# Mutants of a minibinder against a Paenibacillus DUF2507 protein

The target is a DUF2507 domain-containing protein from Paenibacillus.

Target sequence: MSRTQLSIPVGLLVENVLTSGVPGEMIIEWLQRRDYSQLLPLVKESAMDFDERLQTATDIGDDWEKAIRQGYEFKFLHINGLKRLLDFRFDRKVDRDYVQDELSLKHIHLTAQEIELLQSLIGRQWLVQVEETEAAEEGRTEIESFSHLPVRIQLKFP

Starting binder sequence: SAYPVEDMFMAFQRIMVANPKARQMTEDEVKKELKKYFEKNGVILTSGELDDYSEHLYLVLKRLR

Computed backbone of the complex, before any changes:
């Protein structure tokens, strides 16, 4: 509720620019000026229409600037957008790194830091859980090992 | 004008009310209903957006069967 909430198109714009390696305040300055010349060579999706997505943000009231400074969550995220987020941000691909079972994604191996970030982005709509059976069977503290934990993600209602 | 102030949750709700057998719809039927709903509200979704939203809603309806 208190966090900035973004639509899918604006959230993906923010993901694209945040993963460029450019400091956030510089990104904000360039986007405010609509000057992408220095940013485009550094983003993963240089074909993205930044003008269109920034206009969308204006039209619907999505605060991309605050999202870059303070973080955000998705207002709504469909299953394919979730798979894109896992691929884009975490380099996890369906059928390579995890499996989809309808509205559940299973056996995703993530670090504790990755889990925390993922929960911050999608936790309003999606339940992110460490797969309990493996943790209980091993009886170890996953946080202390910094190991990857098996995770499932499933849609809350609806 | 209503996009995106009417979020996808509202779209799902209205499609379910308008279609008594929504839970039994195929993915193609869901796609046609979503397209109709958004066009009626003045919104033209891209082909990719329509596909992605339709798959999501179809899986929701399938779970409710």
């Amino acid at each position: 509720m208190s966090r900035t909430q973004l639509s899918i198109p604006v959230g993906l714009l923010v993901e694209n620019v945040l993963t460029s390696g450019v400091p956030g305040e510089m990104i904000i300055e360039w986007l405010q000026r609509r000057d992408y010349s220095q940013l485009l060579p550094l983003v993963k999706e240089s074909a993205m229409d930044f003008d269109e997505r920034l206009q969308t943000a204006t039209d619907i009231g999505d605060d991309w600037e605050k999202a870059i400074r303070q973080g955000y969550e998705f207002k709504f995220l469909h299953i394919n957008g979730l798979k894109r987020l896992l691929d884009f941000r975490f380099d996890r691909k369906v059928d390579r790194d995890y499996v989809q079972d309808e509205l559940s994604l299973k056996h995703i191996h993530l670090t504790a830091q990755e889990i925390e970030l993922l929960q911050s982005l999608i936790g309003r709509q999606w339940l992110v859980q460490v797969e309990e059976t493996e943790a209980a069977e091993e009886g170890r503290t996953e946080i202390e090992s910094f190991s990857h934990l098996p995770v499932r993600i499933q849609l809350k209602f609806p | 004008s209503a996009y995106p102030v009417e979020d996808m949750f509202m779209a799902f709700q209205r499609i379910m009310v308008a279609n008594p057998k929504a839970r039994q719809m195929t993915e193609d039927e869901v796609k046609k209903e979503l397209k109709k709903y958004f066009e009626k509200n003045g919104v033209i979704l891209t082909s990719g957006e329509l596909d992605d939203y339709s798959e999501h809603l179809y899986l929701v309806l399938k779970r409710l069967r």

All structures and changes in binding described here are predictions, not measurements.

## 1. H56Y/L59E

Both mutations lie in helix 4 of the starting design, the current lead. Binder His56 contacts target Phe76, His78, Trp126 and Leu155 and hydrogen-bonds to the Ile79 backbone, while binder Leu59 rests against target Glu102 and Leu103.

When H56Y/L59E is introduced, predicted binding is greatly weakened, and the mutant is dropped. It cannot be placed reliably on the target, so its contacts are unknown. Tyrosine may be too long for the histidine site, and glutamate may be repelled by target Glu102.

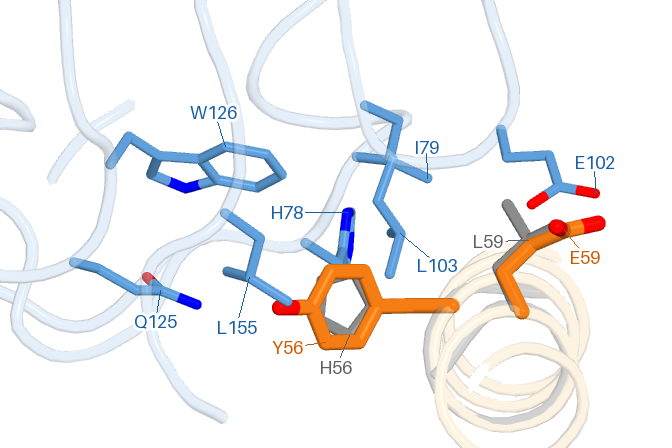
H56Y/L59E overlaid on the lead's pose near target His78, Glu102 and Trp126, with old side chains gray, new ones orange and target residues blue. In every panel, a dashed line is a polar contact in that particular model; a bond that most other predictions lack is treated as absent in the text.

## 2. H56M/R63M

Methionine replaces both binder His56 and binder Arg63, a helix 4 residue that hydrogen-bonds to the backbone of target Leu155.

Compared with the current lead, H56M/R63M produces much looser predicted binding and is set aside. No dependable complex emerges. Methionine cannot reproduce the histidine's ring shape or its hydrogen bond to target Ile79, which may matter, although the two mutations cannot be separated.

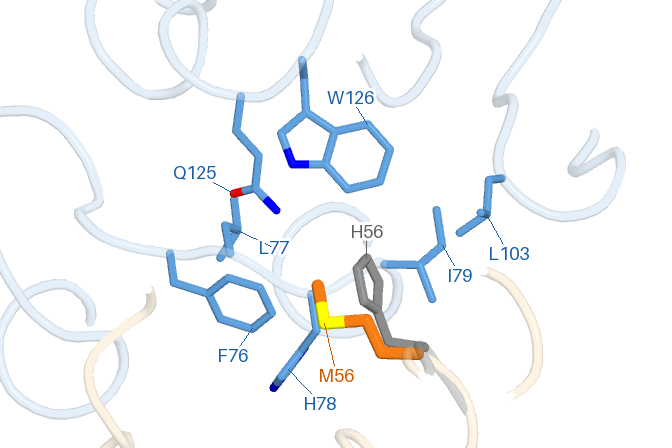
H56M overlaid on the lead's pose near target Phe76, His78, Ile79 and Trp126.

## 3. F9W/L59H

Binder Phe9, in helix 1, lies against Phe76 in a target loop. Binder Leu59 meets a second target loop at Glu102 and Leu103.

The computed result for F9W/L59H is a large loss of binding relative to the current lead, which stays. The binding geometry is uncertain. Tryptophan could crowd target Phe76, and polar histidine may be a poorer partner for target Leu103.

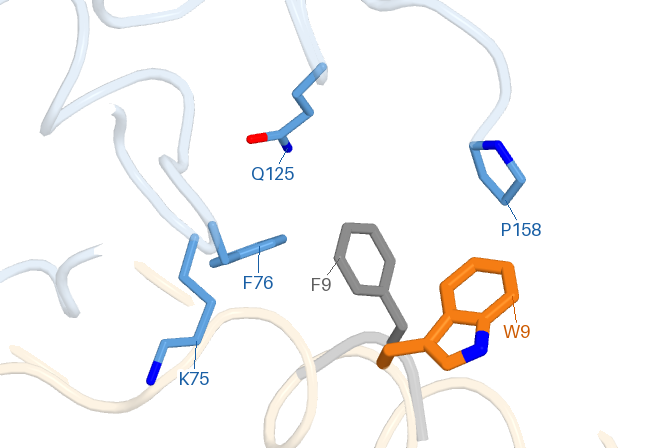
F9W overlaid on the lead's pose near target Lys75 and Phe76.

## 4. Y53F/E55D/K62P

In binder helix 4, Tyr53 touches target Ile8, Phe76 and His78, and Glu55 hydrogen-bonds to target Asn80. Binder Lys62 forms a salt bridge with target Glu102.

With Y53F/E55D/K62P, the binder is predicted to hold the target far less firmly, and the mutant is discarded. Its position on the target is unresolved. Y53F removes a hydroxyl and E55D shortens an acid, but K62P is chemically the most drastic, removing a positive charge and possibly distorting the helix.

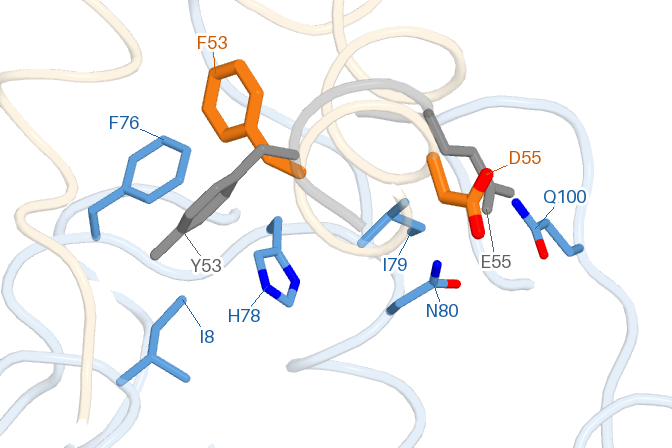
Y53F and E55D overlaid on the lead's pose near target Phe76, His78 and Asn80.

## 5. Y53V/L59I/K62Y

These mutations replace binder Tyr53, which contacts the target's Phe76 loop, and binder Leu59 and Lys62, which both meet target Glu102.

Modelling of Y53V/L59I/K62Y indicates severely impaired binding, so the current lead is kept. No trustworthy arrangement is found. Valine offers less surface than tyrosine, both valine and isoleucine suit helices less well than leucine, and Tyr62 cannot form a salt bridge. Any of these could contribute.

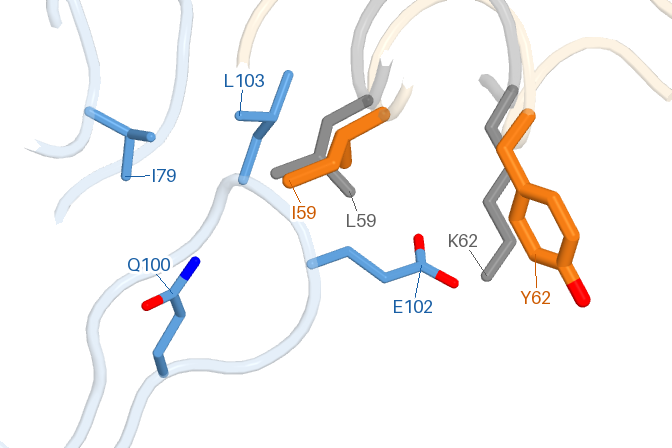
L59I and K62Y near target Glu102 and Leu103.

## 6. H56F/K62Y

Uncharged aromatic residues replace binder His56, which bonds to the target Ile79 backbone, and binder Lys62, which pairs with target Glu102.

When H56F/K62Y is introduced into the current lead, predicted binding is sharply weakened, and neither mutation is retained. The complex is too uncertain to assign contacts. Phenylalanine keeps a ring at position 56 but lacks hydrogen-bonding nitrogens, so the pair probably sacrifices two polar anchors.

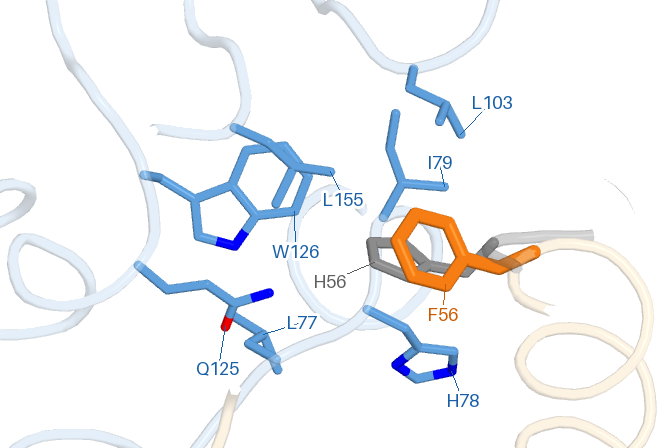
H56F near target His78, Ile79, Trp126 and Leu155.

## 7. A2S/M8L/E55S

Binder Ala2, in the N-terminal loop, has no steady target contact. Binder Met8, in helix 1, touches target Phe76, and binder Glu55 bonds to target Asn80.

Against the current lead, A2S/M8L/E55S produces far looser computed binding and is rejected. It has no well-defined docking position. Branched leucine may fit target Phe76 differently from flexible methionine, but the original contacts do not readily explain so large a loss.

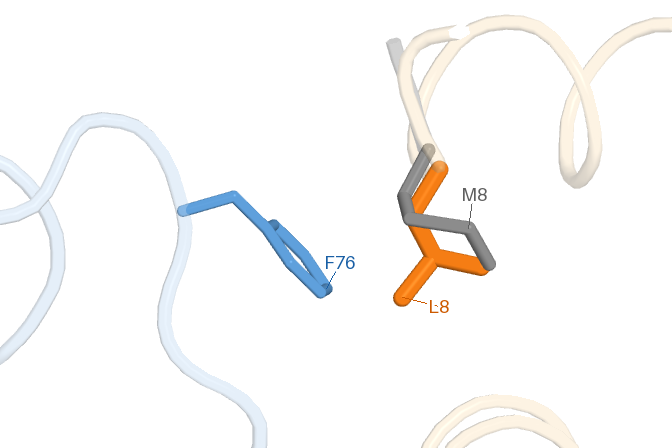
M8L overlaid on the lead's pose beside target Phe76.

## 8. E55D/H56I

Binder Glu55 and His56 hydrogen-bond to adjacent target residues, Asn80 and Ile79 respectively.

For E55D/H56I, the predicted result is a large loss of binding, leaving the current lead in place. The mutant does not settle convincingly on the target. Aspartate preserves the charge at position 55, whereas isoleucine has neither the ring nor the polarity of histidine, making H56I the likelier cause.

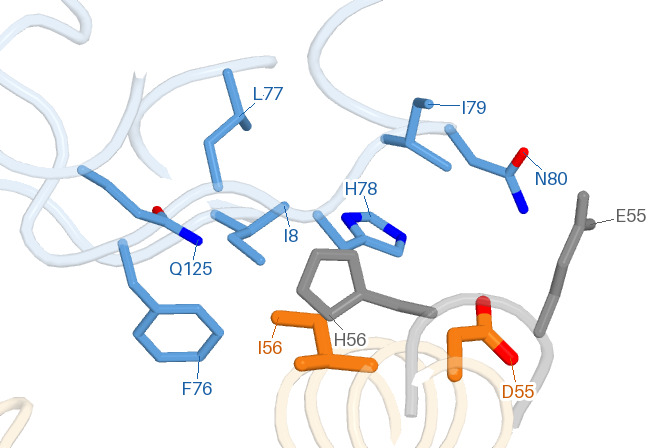
H56I and E55D near target His78, Ile79 and Asn80.

## 9. F12Y/L59E/K62W

Binder Phe12, in helix 1, contacts target Phe76. Binder Leu59 and Lys62 face target Glu102, with Leu59 also reaching Leu103.

With F12Y/L59E/K62W, the binder is expected to hold the target much less firmly, and the mutant is dropped. Its contacts cannot be established. Adding an acid and removing a base beside target Glu102 could turn attraction into repulsion. The effect of the added Tyr12 hydroxyl is unknown.

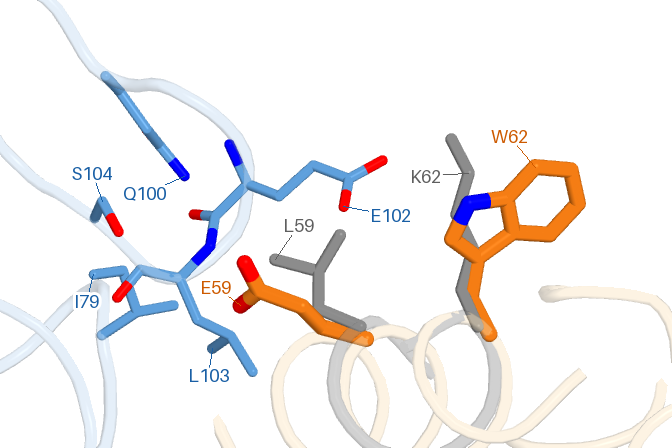
L59E and K62W overlaid on the lead's pose near target Glu102 and Leu103.

## 10. F9E/R63W

Binder Phe9 makes an aromatic contact with target Phe76, and binder Arg63 bonds to the target Leu155 backbone.

The model predicts strongly impaired binding for F9E/R63W, so the current lead stands. No reliable bound structure results. Glutamate is probably a poor partner for the nonpolar ring of target Phe76, and a bulky Trp63 may be hard to accommodate.

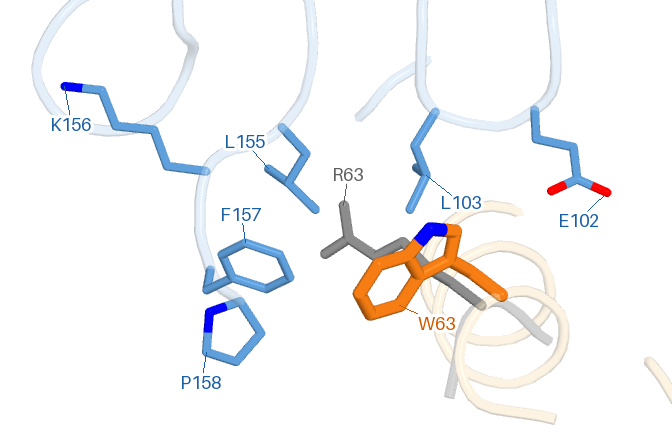
R63W overlaid on the lead's pose near target Leu103, Leu155 and Pro158.

## 11. D51N/R63P

Binder Asp51, in helix 4, has no steady target contact. Binder Arg63, near the end of that helix, hydrogen-bonds to target Leu155.

When D51N/R63P is introduced, predicted binding is greatly improved, and this mutant becomes the current lead. Neither new residue touches the target consistently, but the binder shifts. Binder Glu6 now contacts target Ser7 and Phe76 and hydrogen-bonds to the Ile8 backbone, while binder Met8 loses target Phe76 and binder His56 loses target Leu155.

The gain may come from this repositioning, although the contacts do not show which mutation drives it. The Arg63 hydrogen bond appears dispensable.

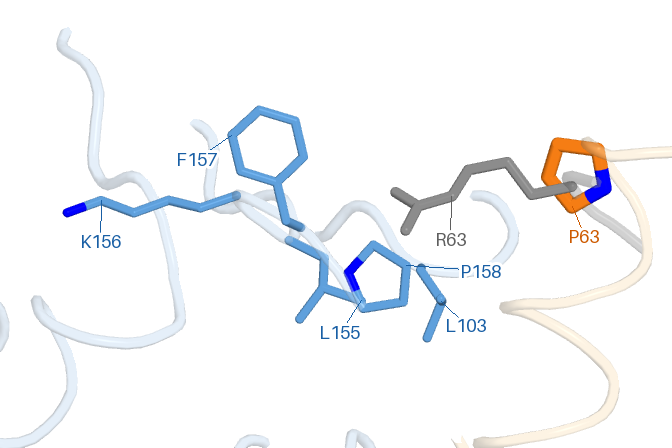
R63P near target Leu103, Leu155 and Pro158.

## 12. D52S/E55D

Binder Asp52, in helix 4, touches target His78 and Asn80. Both it and binder Glu55 hydrogen-bond to target Asn80.

Compared with the current lead, D52S/E55D produces roughly equivalent predicted binding and is not adopted. Binder Ser52 keeps the contacts and hydrogen bond of aspartate, while the shorter Asp55 only grazes target Asn80. Binder Met10 loses target Lys75, and binder His56 loses target Phe76. A small polar residue seems sufficient at position 52, and the bond from position 55 appears optional.

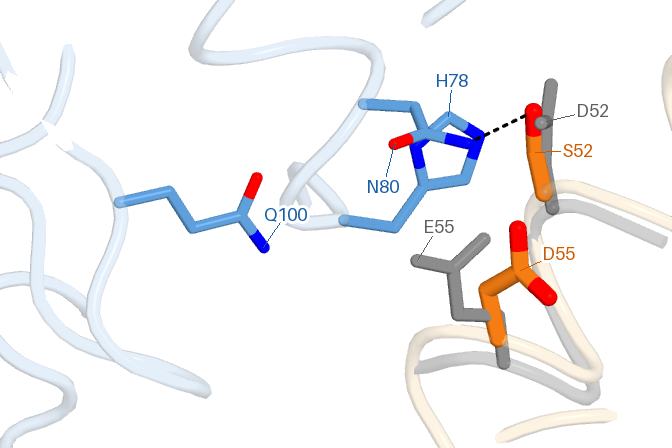
D52S and E55D near target His78 and Asn80.

## 13. V5I/Q13M

In binder helix 1, Val5 has no steady target contact and Gln13 just brushes target Pro158.

The computed binding of V5I/Q13M is about level with that of the current lead, which is retained. Neither new side chain engages the target, so the added hydrophobicity probably goes unused. Binder Ser1 gains hydrogen bonds to target Asp62 and Lys75, and binder Ala2 gains a backbone bond to target Ile60. These may offset the contacts that binder Met10, His56 and Val60 lose with target Lys75, Phe76 and Pro158, respectively.

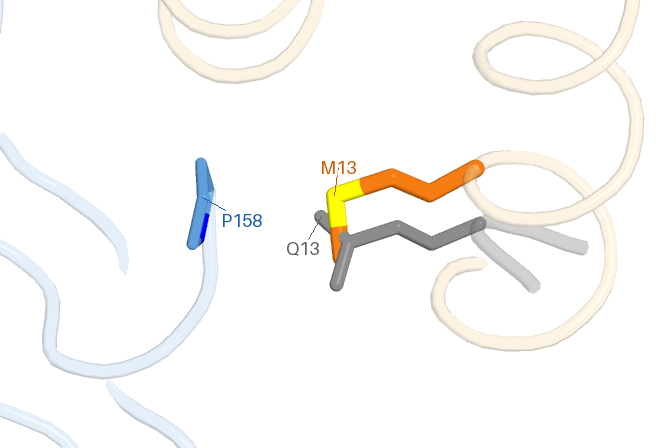
Q13M near target Pro158.

## 14. F9Y/V17I

Binder Phe9 rests against target Phe76, and binder Val17, further along helix 1, makes marginal contact with target Pro158.

With F9Y/V17I, the binder is predicted to hold the target far less firmly, and the mutant is set aside. Binder Tyr9 still meets target Phe76, but Ile17 has no steady contact. Binder Met10 loses target Lys75, and binder Lys62 no longer lies closely against target Glu102. These modest changes explain the loss only partly. Together with the tryptophan and glutamate mutants, the result suggests that position 9 tolerates little extra bulk or polarity.

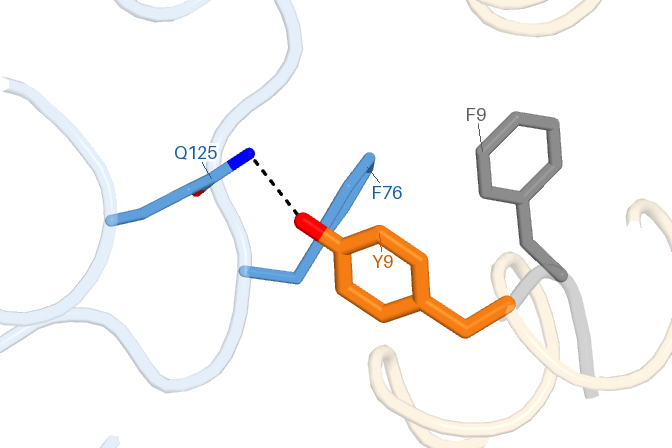
F9Y near target Phe76 and Gln125, with the old binder overlaid on the new pose.

## 15. E6N/L59Y

Binder Glu6, in helix 1, touches target Ser7, Ile8 and Phe76 and hydrogen-bonds to the Ile8 backbone. Binder Leu59 contacts target Glu102 and Leu103.

Modelling of E6N/L59Y indicates heavily impaired binding, and the current lead is unchanged. The mutant's placement is unreliable. Asparagine may be too short to reach the target backbone, and tyrosine may overfill a site shaped for leucine.

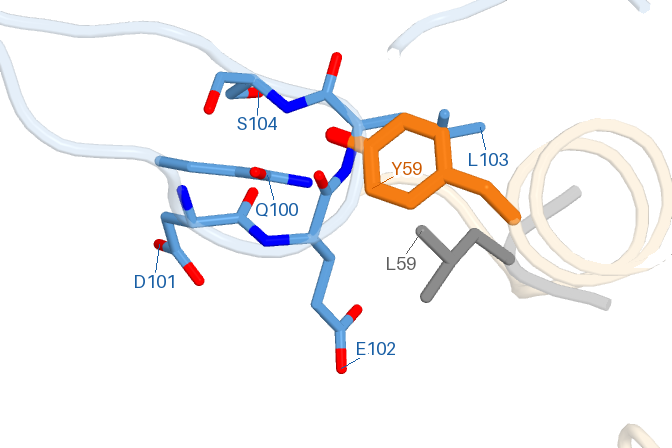
L59Y overlaid on the lead's pose near target Glu102 and Leu103.

## 16. D52L/Y53H

Binder Asp52 touches target His78 and bonds to Asn80, while binder Tyr53 lies against target Phe76 and His78.

When D52L/Y53H is introduced into the current lead, predicted binding is much weakened, and the mutant is discarded. No credible complex is obtained. Unlike serine, leucine cannot keep the hydrogen bond to target Asn80, and histidine offers less aromatic surface than tyrosine. Either could be responsible.

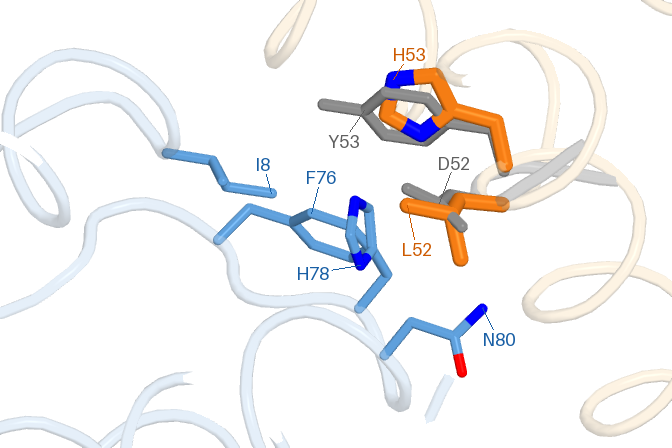
D52L and Y53H overlaid on the lead's pose near target Phe76, His78 and Asn80.

## 17. Y3D/D7E/P63R

Binder Tyr3, in the N-terminal loop, lightly touches target Ile60. Binder Asp7, in helix 1, forms a salt bridge with target Lys75, and binder Pro63 has no steady contact.

Compared with the current lead, Y3D/D7E/P63R produces tighter predicted binding and takes its place. Binder Asp3 contacts target Ser7 and Ile60, and Glu7 keeps the salt bridge. The restored Arg63 touches target Leu103 and bonds to the Leu155 backbone again. Binder Ser1 gains a backbone bond to target Lys75. Binder His56 regains target Leu155 but loses Phe76, and binder Met10 loses target Lys75.

Better anchoring at both ends of the binder may explain the gain, with no single mutation isolated. The proline is evidently not needed in this sequence.

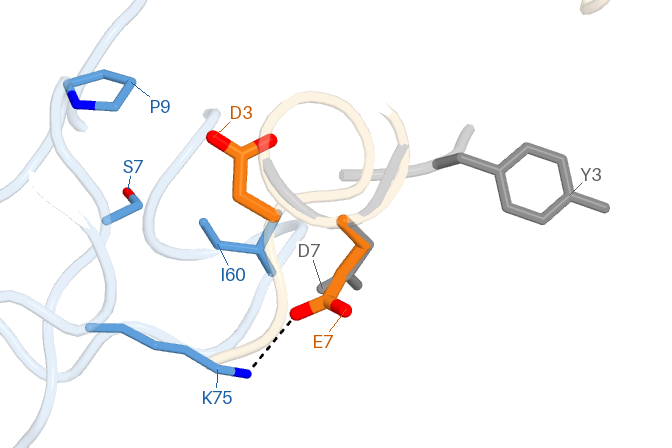
Y3D and D7E near target Ser7, Ile60 and Lys75, with the old binder overlaid on the new pose.

## 18. D52Q/H56Y/R63K

Binder Asp52, His56 and Arg63 hydrogen-bond to target Asn80, Ile79 and Leu155, respectively. Binder His56 also contacts target His78, Trp126 and Leu155.

For D52Q/H56Y/R63K, the computed result is a large loss of binding relative to the current lead, which is kept. The bound arrangement is uncertain. Glutamine may be too long for position 52 and lysine has a shorter reach than arginine, but H56Y is the main suspect, since every mutant replacing His56 fares poorly.

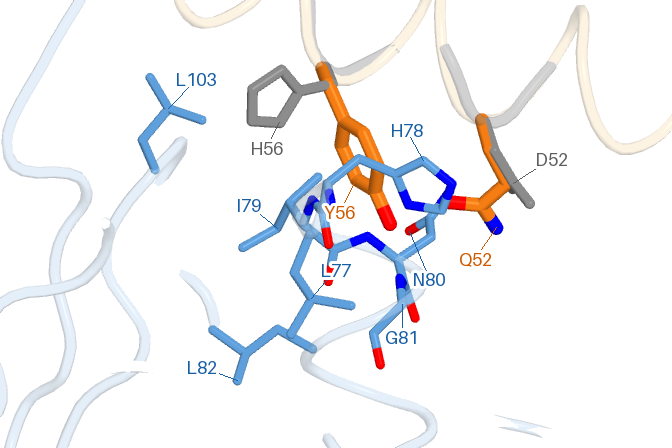
H56Y and D52Q overlaid on the lead's pose near target His78, Ile79 and Asn80.

## What the predictions favor

The best design is mutant 17, which differs from the start by Y3D/D7E/D51N. It is predicted to bind far better than the starting design, and its interface is modelled with confidence.

Final binder sequence: SADPVEEMFMAFQRIMVANPKARQMTEDEVKKELKKYFEKNGVILTSGELNDYSEHLYLVLKRLR

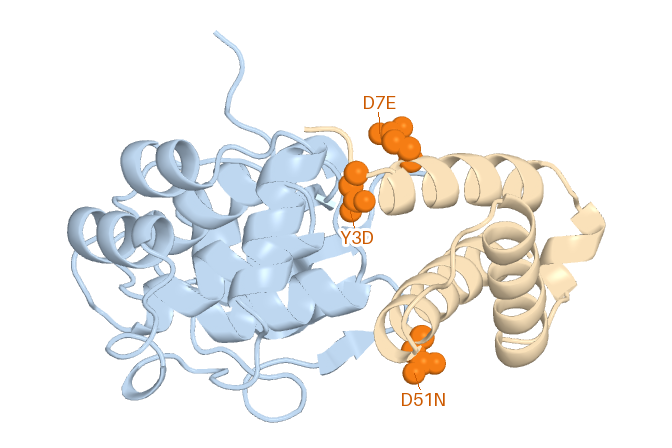
The final complex, with the target pale blue, the binder pale orange and side chains that differ from the start as orange spheres.

No mutation was tested alone, so each positional preference is an inference. In binder helix 4, the predictions favor His56, which combines a compact ring against target His78, Trp126 and Leu155 with a hydrogen bond to the Ile79 backbone. Around it, they favor a small polar residue at 52 for target Asn80 and tyrosine at 53 for target Phe76 and His78. Target Leu103 is met by nonpolar binder Leu59 and Val60, and target Glu102 by positively charged Lys62. Position 55 accepts either acid, and Arg63 appears useful but not essential. The best design also keeps neutral Asn51, although it has no steady target contact.

In binder helix 1, the predictions favor Phe9 and Met10 against target Phe76, Glu6 reaching the target Ile8 backbone, and an acid at 7 for target Lys75. Binder Asp3 extends the interface to target Ser7 and Ile60.

The predictions argue against replacing binder His56 or Tyr53, adding bulk or polarity at position 9, lengthening the side chain at 52, altering Leu59, or removing the positive charge that faces target Glu102.